# Reading a nanobody interface with the phosphatase KdsC

The target is KdsC, a 3-deoxy-D-manno-octulosonate 8-phosphate phosphatase from Gammaproteobacteria. The site consists of its N-terminus together with loops and a helix near its C-terminus, and the binder is a 116-residue nanobody.

Target sequence: MGNIDSQIIKKANAVDLLIFDVDGVLTDGGIYISENGEESKRFFAQDGHGIKILQSINVEIAILSGRYSKSVEVRGKELGIKFIIQNSKDKYSDFKKNFMDKYKPENVCFVGDDIVDINLMKDAGLSITVPGANYNDVRKHADWITPRLGGFGAARDVCDLIYYAKKKNGPE

Starting nanobody: QVQLVESGGGLVQPGGRLRLSCAASGFISSITAMQWYRQSPGTERELVAAISAEDGPTDYGDSVKGRFTISRDNAKTTVYLEMNSLKPEDTATYYCSAGVFFFMYWGRGTQVTVSS

Folding the sequences together gives this model.
């Protein structure tokens, strides 16, 4: 069967907040550090288009990263992302502090790829990872694994899934 | 619609090698990524290797890194898995999959058995 599970479509339909990890999700996980300690990252243009499409149908987009990079700030602002949270020491705590007054976990999609993401993945209504996730435990806590790799369309796959789910009156 | 047919499985001795093939047909121009997965009885299906369309990057499951290589032909209708230094724990049914947008299509699988 080449179809997506109807339970995944239901979860995607309920999403009001989509939270992305950066490294290994919006990027390929590459971190380019200069002699001066400046970081750069490579982002994928199609991911940005997917984010803008979801914003146009009132899905809030957020970034939640354990690292700091100015390039993430620049990219997020370019895309109109209001919530760019970096230097997170505990992503679940930062999720609760910044979002739970407005969003119920069942209306949250989180896309992560590493062990530090598991606690938030367990609580999010839709938890997604990418094919290159480092640990089987991350995959076991994901509802869905994107067809494309991080930095090469994984985030666009997520955006397209949510868009599809919200514009249909249910999949088959 | 995309159809996937795996071939190249079989019985091989430990330390041996095999080459798996997965031929895609149908609306193949829409394929964005292809993967190999495997499953042993009583276990969950696990990722073995992934390749992005358009000569993009590859990735591998931890247990096969350095031993297995995923590749595509120039026509991009067939994906391969070169399996070297095979171990008994590589024994599994190997499945090809393809992403079209966010949909996943699966082949029926081919058996690989690594045994003396």
């Amino acid at each position: 069967m080449g179809n997506i599970d109807s339970q995944i479509i239901k979860k995607a339909n309920a999403v009001d907040l989509l939270i992305f990890d950066v490294d290994g999700v919006l990027t390929d996980g590459g971190i380019y550090i200069s002699e001066n300690g400046e970081e750069s990252k490579r982002f994928f243009a199609q991911d940005g288009h997917g984010i803008k499409i979801l914003q146009s149908i009132n899905v809030e987009i957020a970034i939640l990263s354990g690292r700091y990079s100015k390039s993430v700030e620049v990219r997020g602002k370019e895309l109109g992302i209001k919530f760019i949270i970096q230097n997170s020491k505990d992503k679940y705590s930062d999720f609760k502090k910044n979002f739970m007054d407005k969003y119920k976990p069942e209306n949250v999609c989180f896309v992560g790829d590493d062990i530090v993401d598991i606690n938030l993945m367990k609580d999010a209504g839709l938890s997604i990872t990418v094919p290159g996730a480092n640990y089987n435990d991350v995959r076991k806590h994901a509802d869905w694994i994107t067809p494309r790799l991080g930095g090469f369309g994984a985030a666009r796959d997520v955006c397209d899934l949510i868009y599809y789910a919200k514009k249909k009156n249910g999949p088959e | 619609q995309v159809q996937l047919v795996e071939s190249g499985g079989g019985l091989v001795q430990p330390g041996g090698r095999l080459r798996l093939s997965c031929a895609a047909s149908g609306f193949i121009s829409s394929i964005t990524a292809m993967q190999w997965y495997r499953q042993s009885p009583g276990t969950e299906r696990e990722l073995v290797a992934a390749i992005s369309a358009e000569d993009g990057p590859t990735d591998y499951g931890d247990s096969v890194k350095g031993r297995f290589t995923i590749s595509r032909d120039n026509a991009k209708t067939t994906v391969y898995l070169e399996m070297n230094s095979l171990k008994p724990e590589d024994t599994a049914t190997y499945y090809c999959s393809a992403g079209v947008f966010f949909f996943m299509y699966w082949g029926r699988g081919t058996q690989v058995t690594v045994s003396s």

Every structure and effect on binding here is a computed estimate, not a measurement. Numbering is sequential along each chain and follows no antibody scheme.

At the start, the binder's CDR1 loop meets target Pro147 and Arg148, while CDR2 lies against target Leu149 and Phe152. In CDR3, Phe102 sits among target Ile4, Trp144, Asp160, Leu161 and Tyr164. Each candidate makes changes to the best nanobody so far, called the reference.

## 1. Pro57Trp and Phe103Gln

Do Pro57Trp in CDR2 and Phe103Gln in CDR3 impair binding?

Result: Yes, predicted binding is greatly impaired.

In the reference, Pro57 rests on target Phe152 and Phe103 on target Ile4. The candidate cannot be placed reliably. Added bulk at 57 or polarity at 103 could spoil these nonpolar contacts, and neither change is kept.

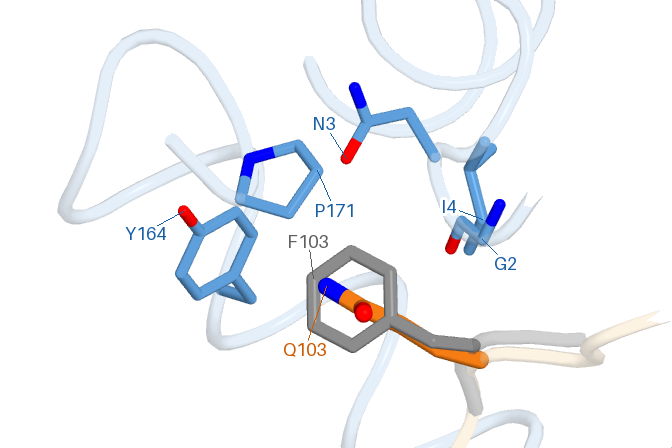
Phe103Gln near target Ile4 and Tyr164, with the old side chain gray, the new one orange and target residues blue. In every panel, a dashed line is a polar contact in that particular model; the text counts only contacts that most of the models share.

## 2. Thr58Leu

Is Thr58Leu in CDR2 a change you would regret ordering?

Result: Not really; predicted binding is about the same.

Threonine has no stable contact here. Leucine reaches target Leu149 and Phe152, but binder Pro57 loses its hold on Phe152. The gain and loss may cancel, and the reference stays.

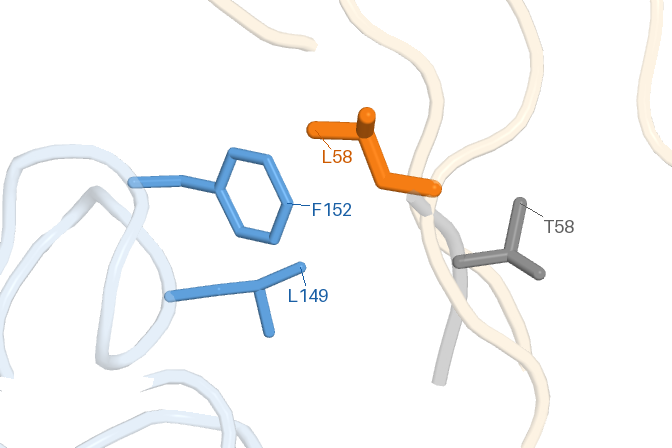
Thr58Leu beside target Leu149 and Phe152.

## 3. Phe103Gly

What does Phe103Gly do to affinity?

Result: It sharply reduces predicted affinity.

The ring that touches target Ile4 is gone, and no trustworthy binding arrangement emerges. Glycine removes nonpolar surface and frees the backbone, either of which may unsettle CDR3.

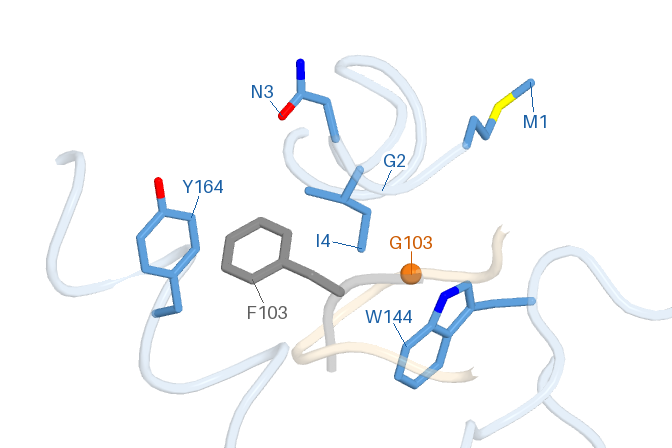
Phe103Gly with target Gly2, Ile4, Trp144 and Tyr164.

## 4. Phe102Tyr and Tyr105Thr

Do Phe102Tyr and Tyr105Thr, both in CDR3, weaken binding?

Result: Yes, modelled binding is weaker.

Tyr102 keeps the phenylalanine's partners and adds target Pro171, while Thr105 gives up tyrosine's contact with target Gly2. The cost could come from that loss or from putting a hydroxyl in the largely nonpolar pocket around 102.

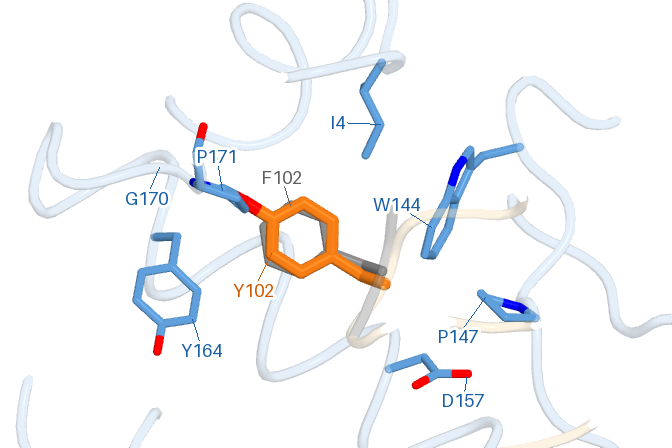
Phe102Tyr among target Ile4, Trp144, Tyr164 and Pro171.

## 5. Thr58His and Met104Glu

Would you regret ordering Thr58His together with Met104Glu in CDR3?

Result: Probably; binding is expected to get worse.

Neither threonine nor histidine at 58 engages the target steadily, and Glu104 lies against target Pro147 as methionine does. The contacts do not explain the decline, though a charge beside that nonpolar ring may be costly.

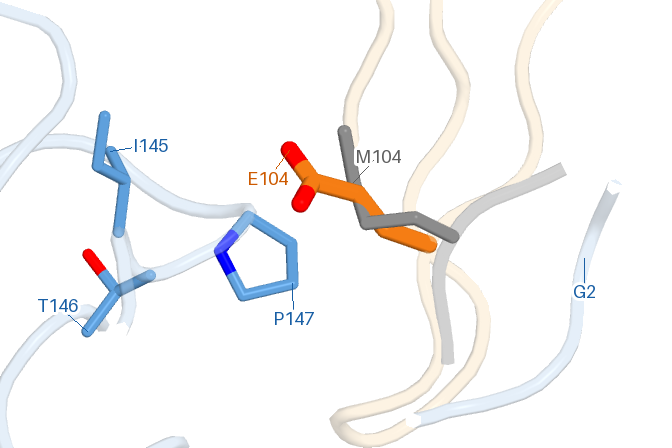
Met104Glu near target Ile145, Thr146 and Pro147.

## 6. Met104Gly and Tyr105Leu

How does affinity respond to Met104Gly with Tyr105Leu?

Result: It falls steeply in the prediction.

Met104 covers target Pro147 and Tyr105 meets target Gly2 in the reference, whereas the candidate has no dependable placement. Stripping one side chain and reshaping its neighbour plausibly leaves this end of CDR3 unsupported.

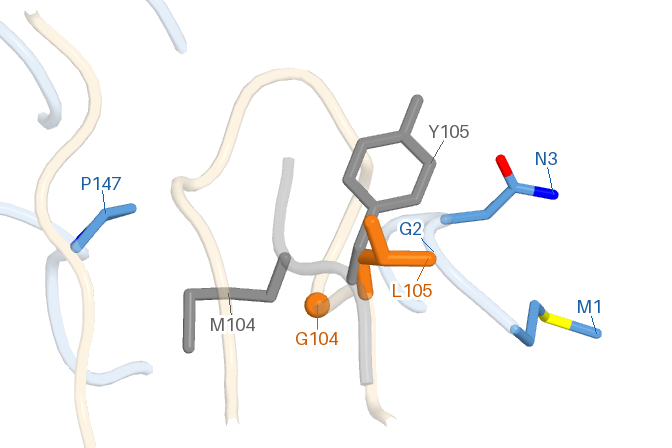
Met104Gly and Tyr105Leu, laid onto the reference pose, near target Gly2 and Pro147.

## 7. Phe102Thr and Met104Thr

Do Phe102Thr and Met104Thr harm binding?

Result: Yes, computed binding suffers badly.

How this candidate would sit on the target is uncertain. Threonine is short and polar, so it probably cannot replace the ring beside target Trp144 and Leu161, or methionine's reach over target Pro147. The two effects cannot be separated here.

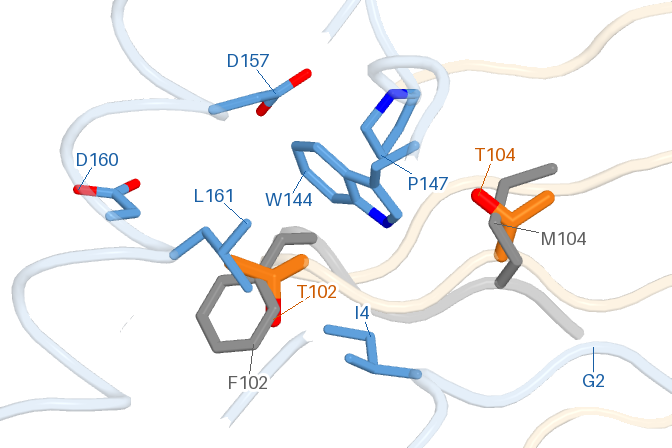
Phe102Thr and Met104Thr with target Trp144, Pro147 and Leu161.

## 8. Thr58Phe and Tyr105Ser

Is Thr58Phe with Tyr105Ser an order you would regret?

Result: Probably; predicted binding gets far worse.

In the reference, Thr58 has no steady partner and Tyr105 leans on target Gly2. The candidate yields no convincing complex. Serine may be too small to cover the target's N-terminus, although the new ring at 58 could also interfere.

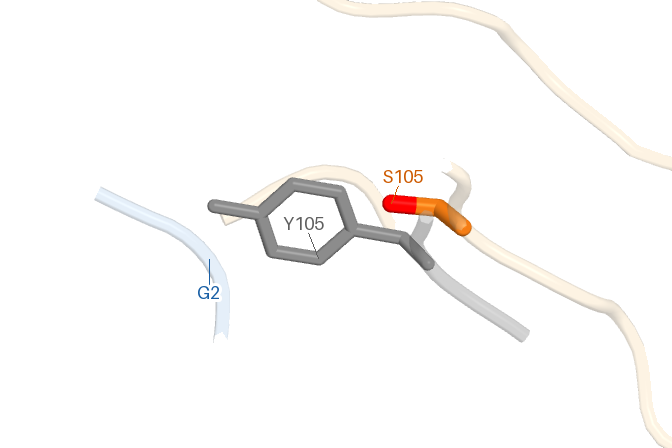
Tyr105Ser beside target Gly2.

## 9. Pro57Arg and Phe102Asp

What do Pro57Arg and Phe102Asp do to affinity?

Result: They greatly lower the expected affinity.

Again the binder finds no reliable position. Aspartate would bring a negative charge into the Phe102 pocket near target Asp160, and arginine would replace the compact proline against target Phe152. Either could be responsible, and the starting design is still the reference.

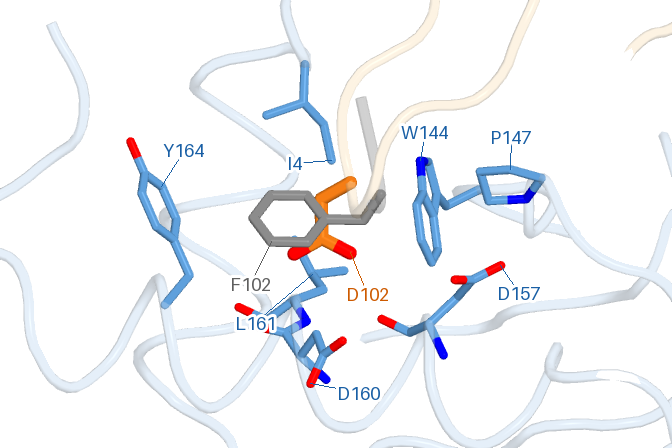
Phe102Asp, laid onto the reference pose, among target Trp144, Asp157, Asp160 and Leu161.

## 10. Met104Phe

Does Met104Phe impair binding?

Result: No; predicted binding is left about as it is.

Phe104 keeps methionine's contact with target Pro147, reaches target Trp144 and forms a backbone-to-backbone hydrogen bond with target Asn3. Binder framework residue Asp62 also meets target Asn134. A ring appears to fit, but the extra contacts bring no clear gain, so the change is not kept.

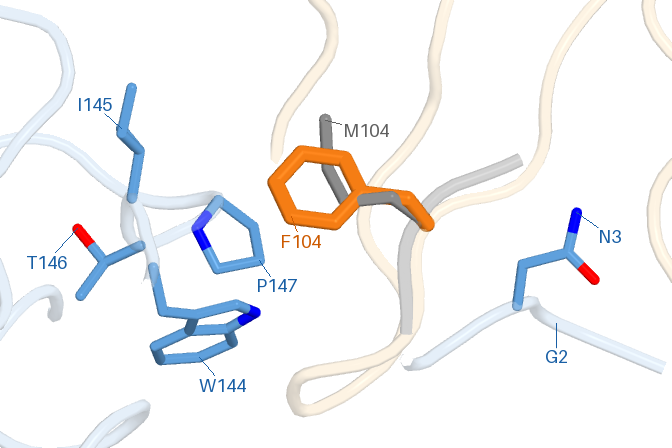
Met104Phe with target Asn3, Trp144 and Pro147.

## 11. Met104Tyr

Would you regret ordering Met104Tyr?

Result: No, it improves predicted binding and becomes the reference.

Like phenylalanine, tyrosine retains the contact with target Pro147 and adds the backbone bond to target Asn3. It also hydrogen-bonds to the backbone of target Ile145 and Thr146. Elsewhere, binder Asp59, Asp62 and Phe103 pick up target Gly132, Asn134 and Tyr164, respectively.

Only a hydroxyl separates this candidate from the Phe104 version. Its ability to satisfy polar backbone groups beside the proline is therefore the likely advantage.

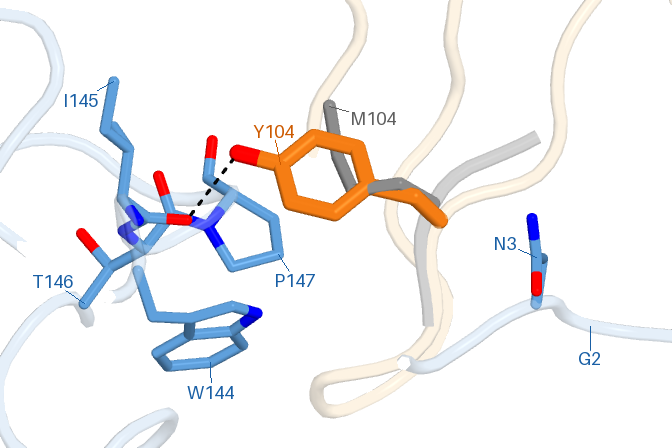
Met104Tyr with target Asn3, Ile145, Thr146 and Pro147.

## 12. Phe101Ser and Phe103Leu

What happens to affinity with Phe101Ser and Phe103Leu in CDR3?

Result: Predicted affinity rises, and both changes join Tyr104 in the reference.

Phe101 only grazes target Pro147, Asp157 and Asp160, whereas Ser101 hydrogen-bonds to Asp160. A small hydroxyl group plausibly suits this acidic patch better than a loosely held ring. Leu103 keeps phenylalanine's contacts with target Gly2 and Ile4 but loses target Tyr164. Neither change is tested alone, so the credit belongs to the pair.

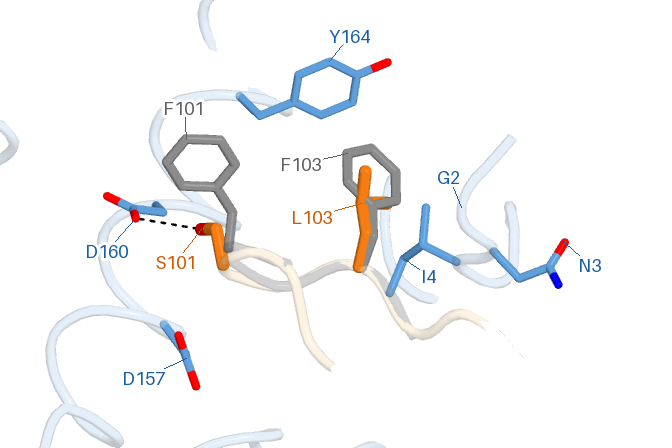
Phe101Ser and Phe103Leu near target Gly2, Ile4, Asp160 and Tyr164.

## 13. Gly99Ala

Does Gly99Ala in CDR3 hurt binding?

Result: Yes, modelled binding is weaker, so glycine stays.

Gly99 just brushes target Pro147. Alanine settles against it, as does binder Ala33, but Tyr104 loses its hydrogen bond to the backbone of target Thr146. The added methyl may shift the fit enough to trade a useful bond for less valuable packing.

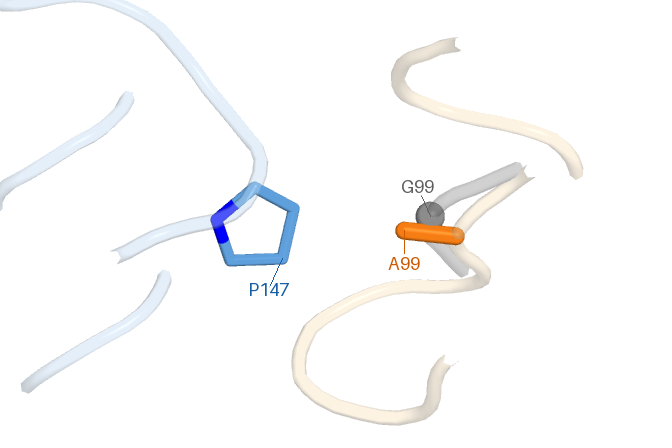
Gly99Ala beside target Pro147.

## 14. Phe102Leu

Is Phe102Leu a change you would be sorry to order?

Result: Probably; computed binding gets far worse.

Leucine still touches target Ile4, Trp144, Asp160 and Leu161 and adds Asp157, but it no longer reaches Tyr164. Binder Ser101 also loses its bond to target Asp160, and Tyr105 its contact with target Gly2. This suggests that the flat ring both fills the pocket and positions the surrounding loop, so being hydrophobic is not enough.

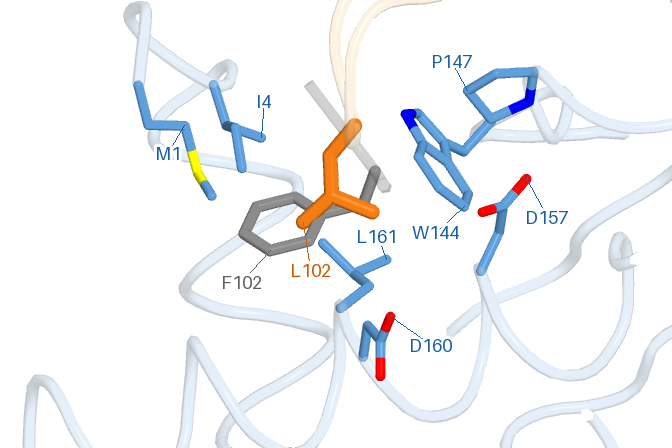
Phe102Leu among target Ile4, Trp144, Asp157, Asp160 and Leu161.

## 15. Leu103Gly

What does Leu103Gly do to affinity?

Result: It reduces predicted affinity by a wide margin, and leucine stays.

Leucine lies against target Gly2 and Ile4, while glycine merely skims target Gly2 and Pro147. A new contact between binder Ala33 and Pro147 does not compensate. As in candidate 3, lost packing or a looser backbone is the likely cause.

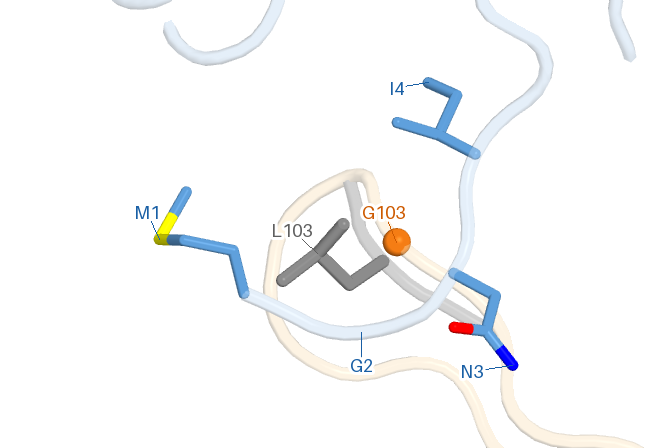
Leu103Gly near target Met1, Gly2, Asn3 and Ile4.

## What this target wants from a binder

The best design is candidate 12, carrying Phe101Ser, Phe103Leu and Met104Tyr. It is predicted to bind far better than the start, with a confidently modelled interface.

Final nanobody: QVQLVESGGGLVQPGGRLRLSCAASGFISSITAMQWYRQSPGTERELVAAISAEDGPTDYGDSVKGRFTISRDNAKTTVYLEMNSLKPEDTATYYCSAGVSFLYYWGRGTQVTVSS

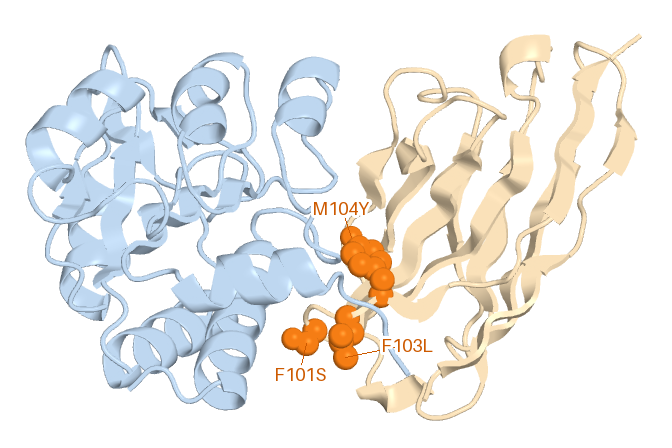
The whole final complex, with the target pale blue, the binder pale orange and side chains that differ from the start as orange spheres.

The predictions favor an interface carried by CDR3. Position 102 does best with phenylalanine in the pocket lined by target Ile4, Trp144, Leu161 and Tyr164. Position 104 favors tyrosine, which covers target Pro147 and bonds to the adjacent backbone. Position 103 suits a sizeable nonpolar side chain against target Ile4, and leucine there works well alongside a small hydrogen-bond donor at 101 facing target Asp160.

Around this core, the favored design keeps Tyr105 on the target's N-terminus, CDR1 on target Pro147 and Arg148, and Pro57 on target Leu149 and Phe152, though no candidate isolates their contributions.

The predictions argue against glycine at 103, leucine at 102 and even an added methyl at 99. Paired changes that put small or charged residues at 102 or 104, or remove the ring at 105, also fare poorly. Extra contact alone is not reliably rewarded, so weigh each new contact against the packing and hydrogen bonds it displaces.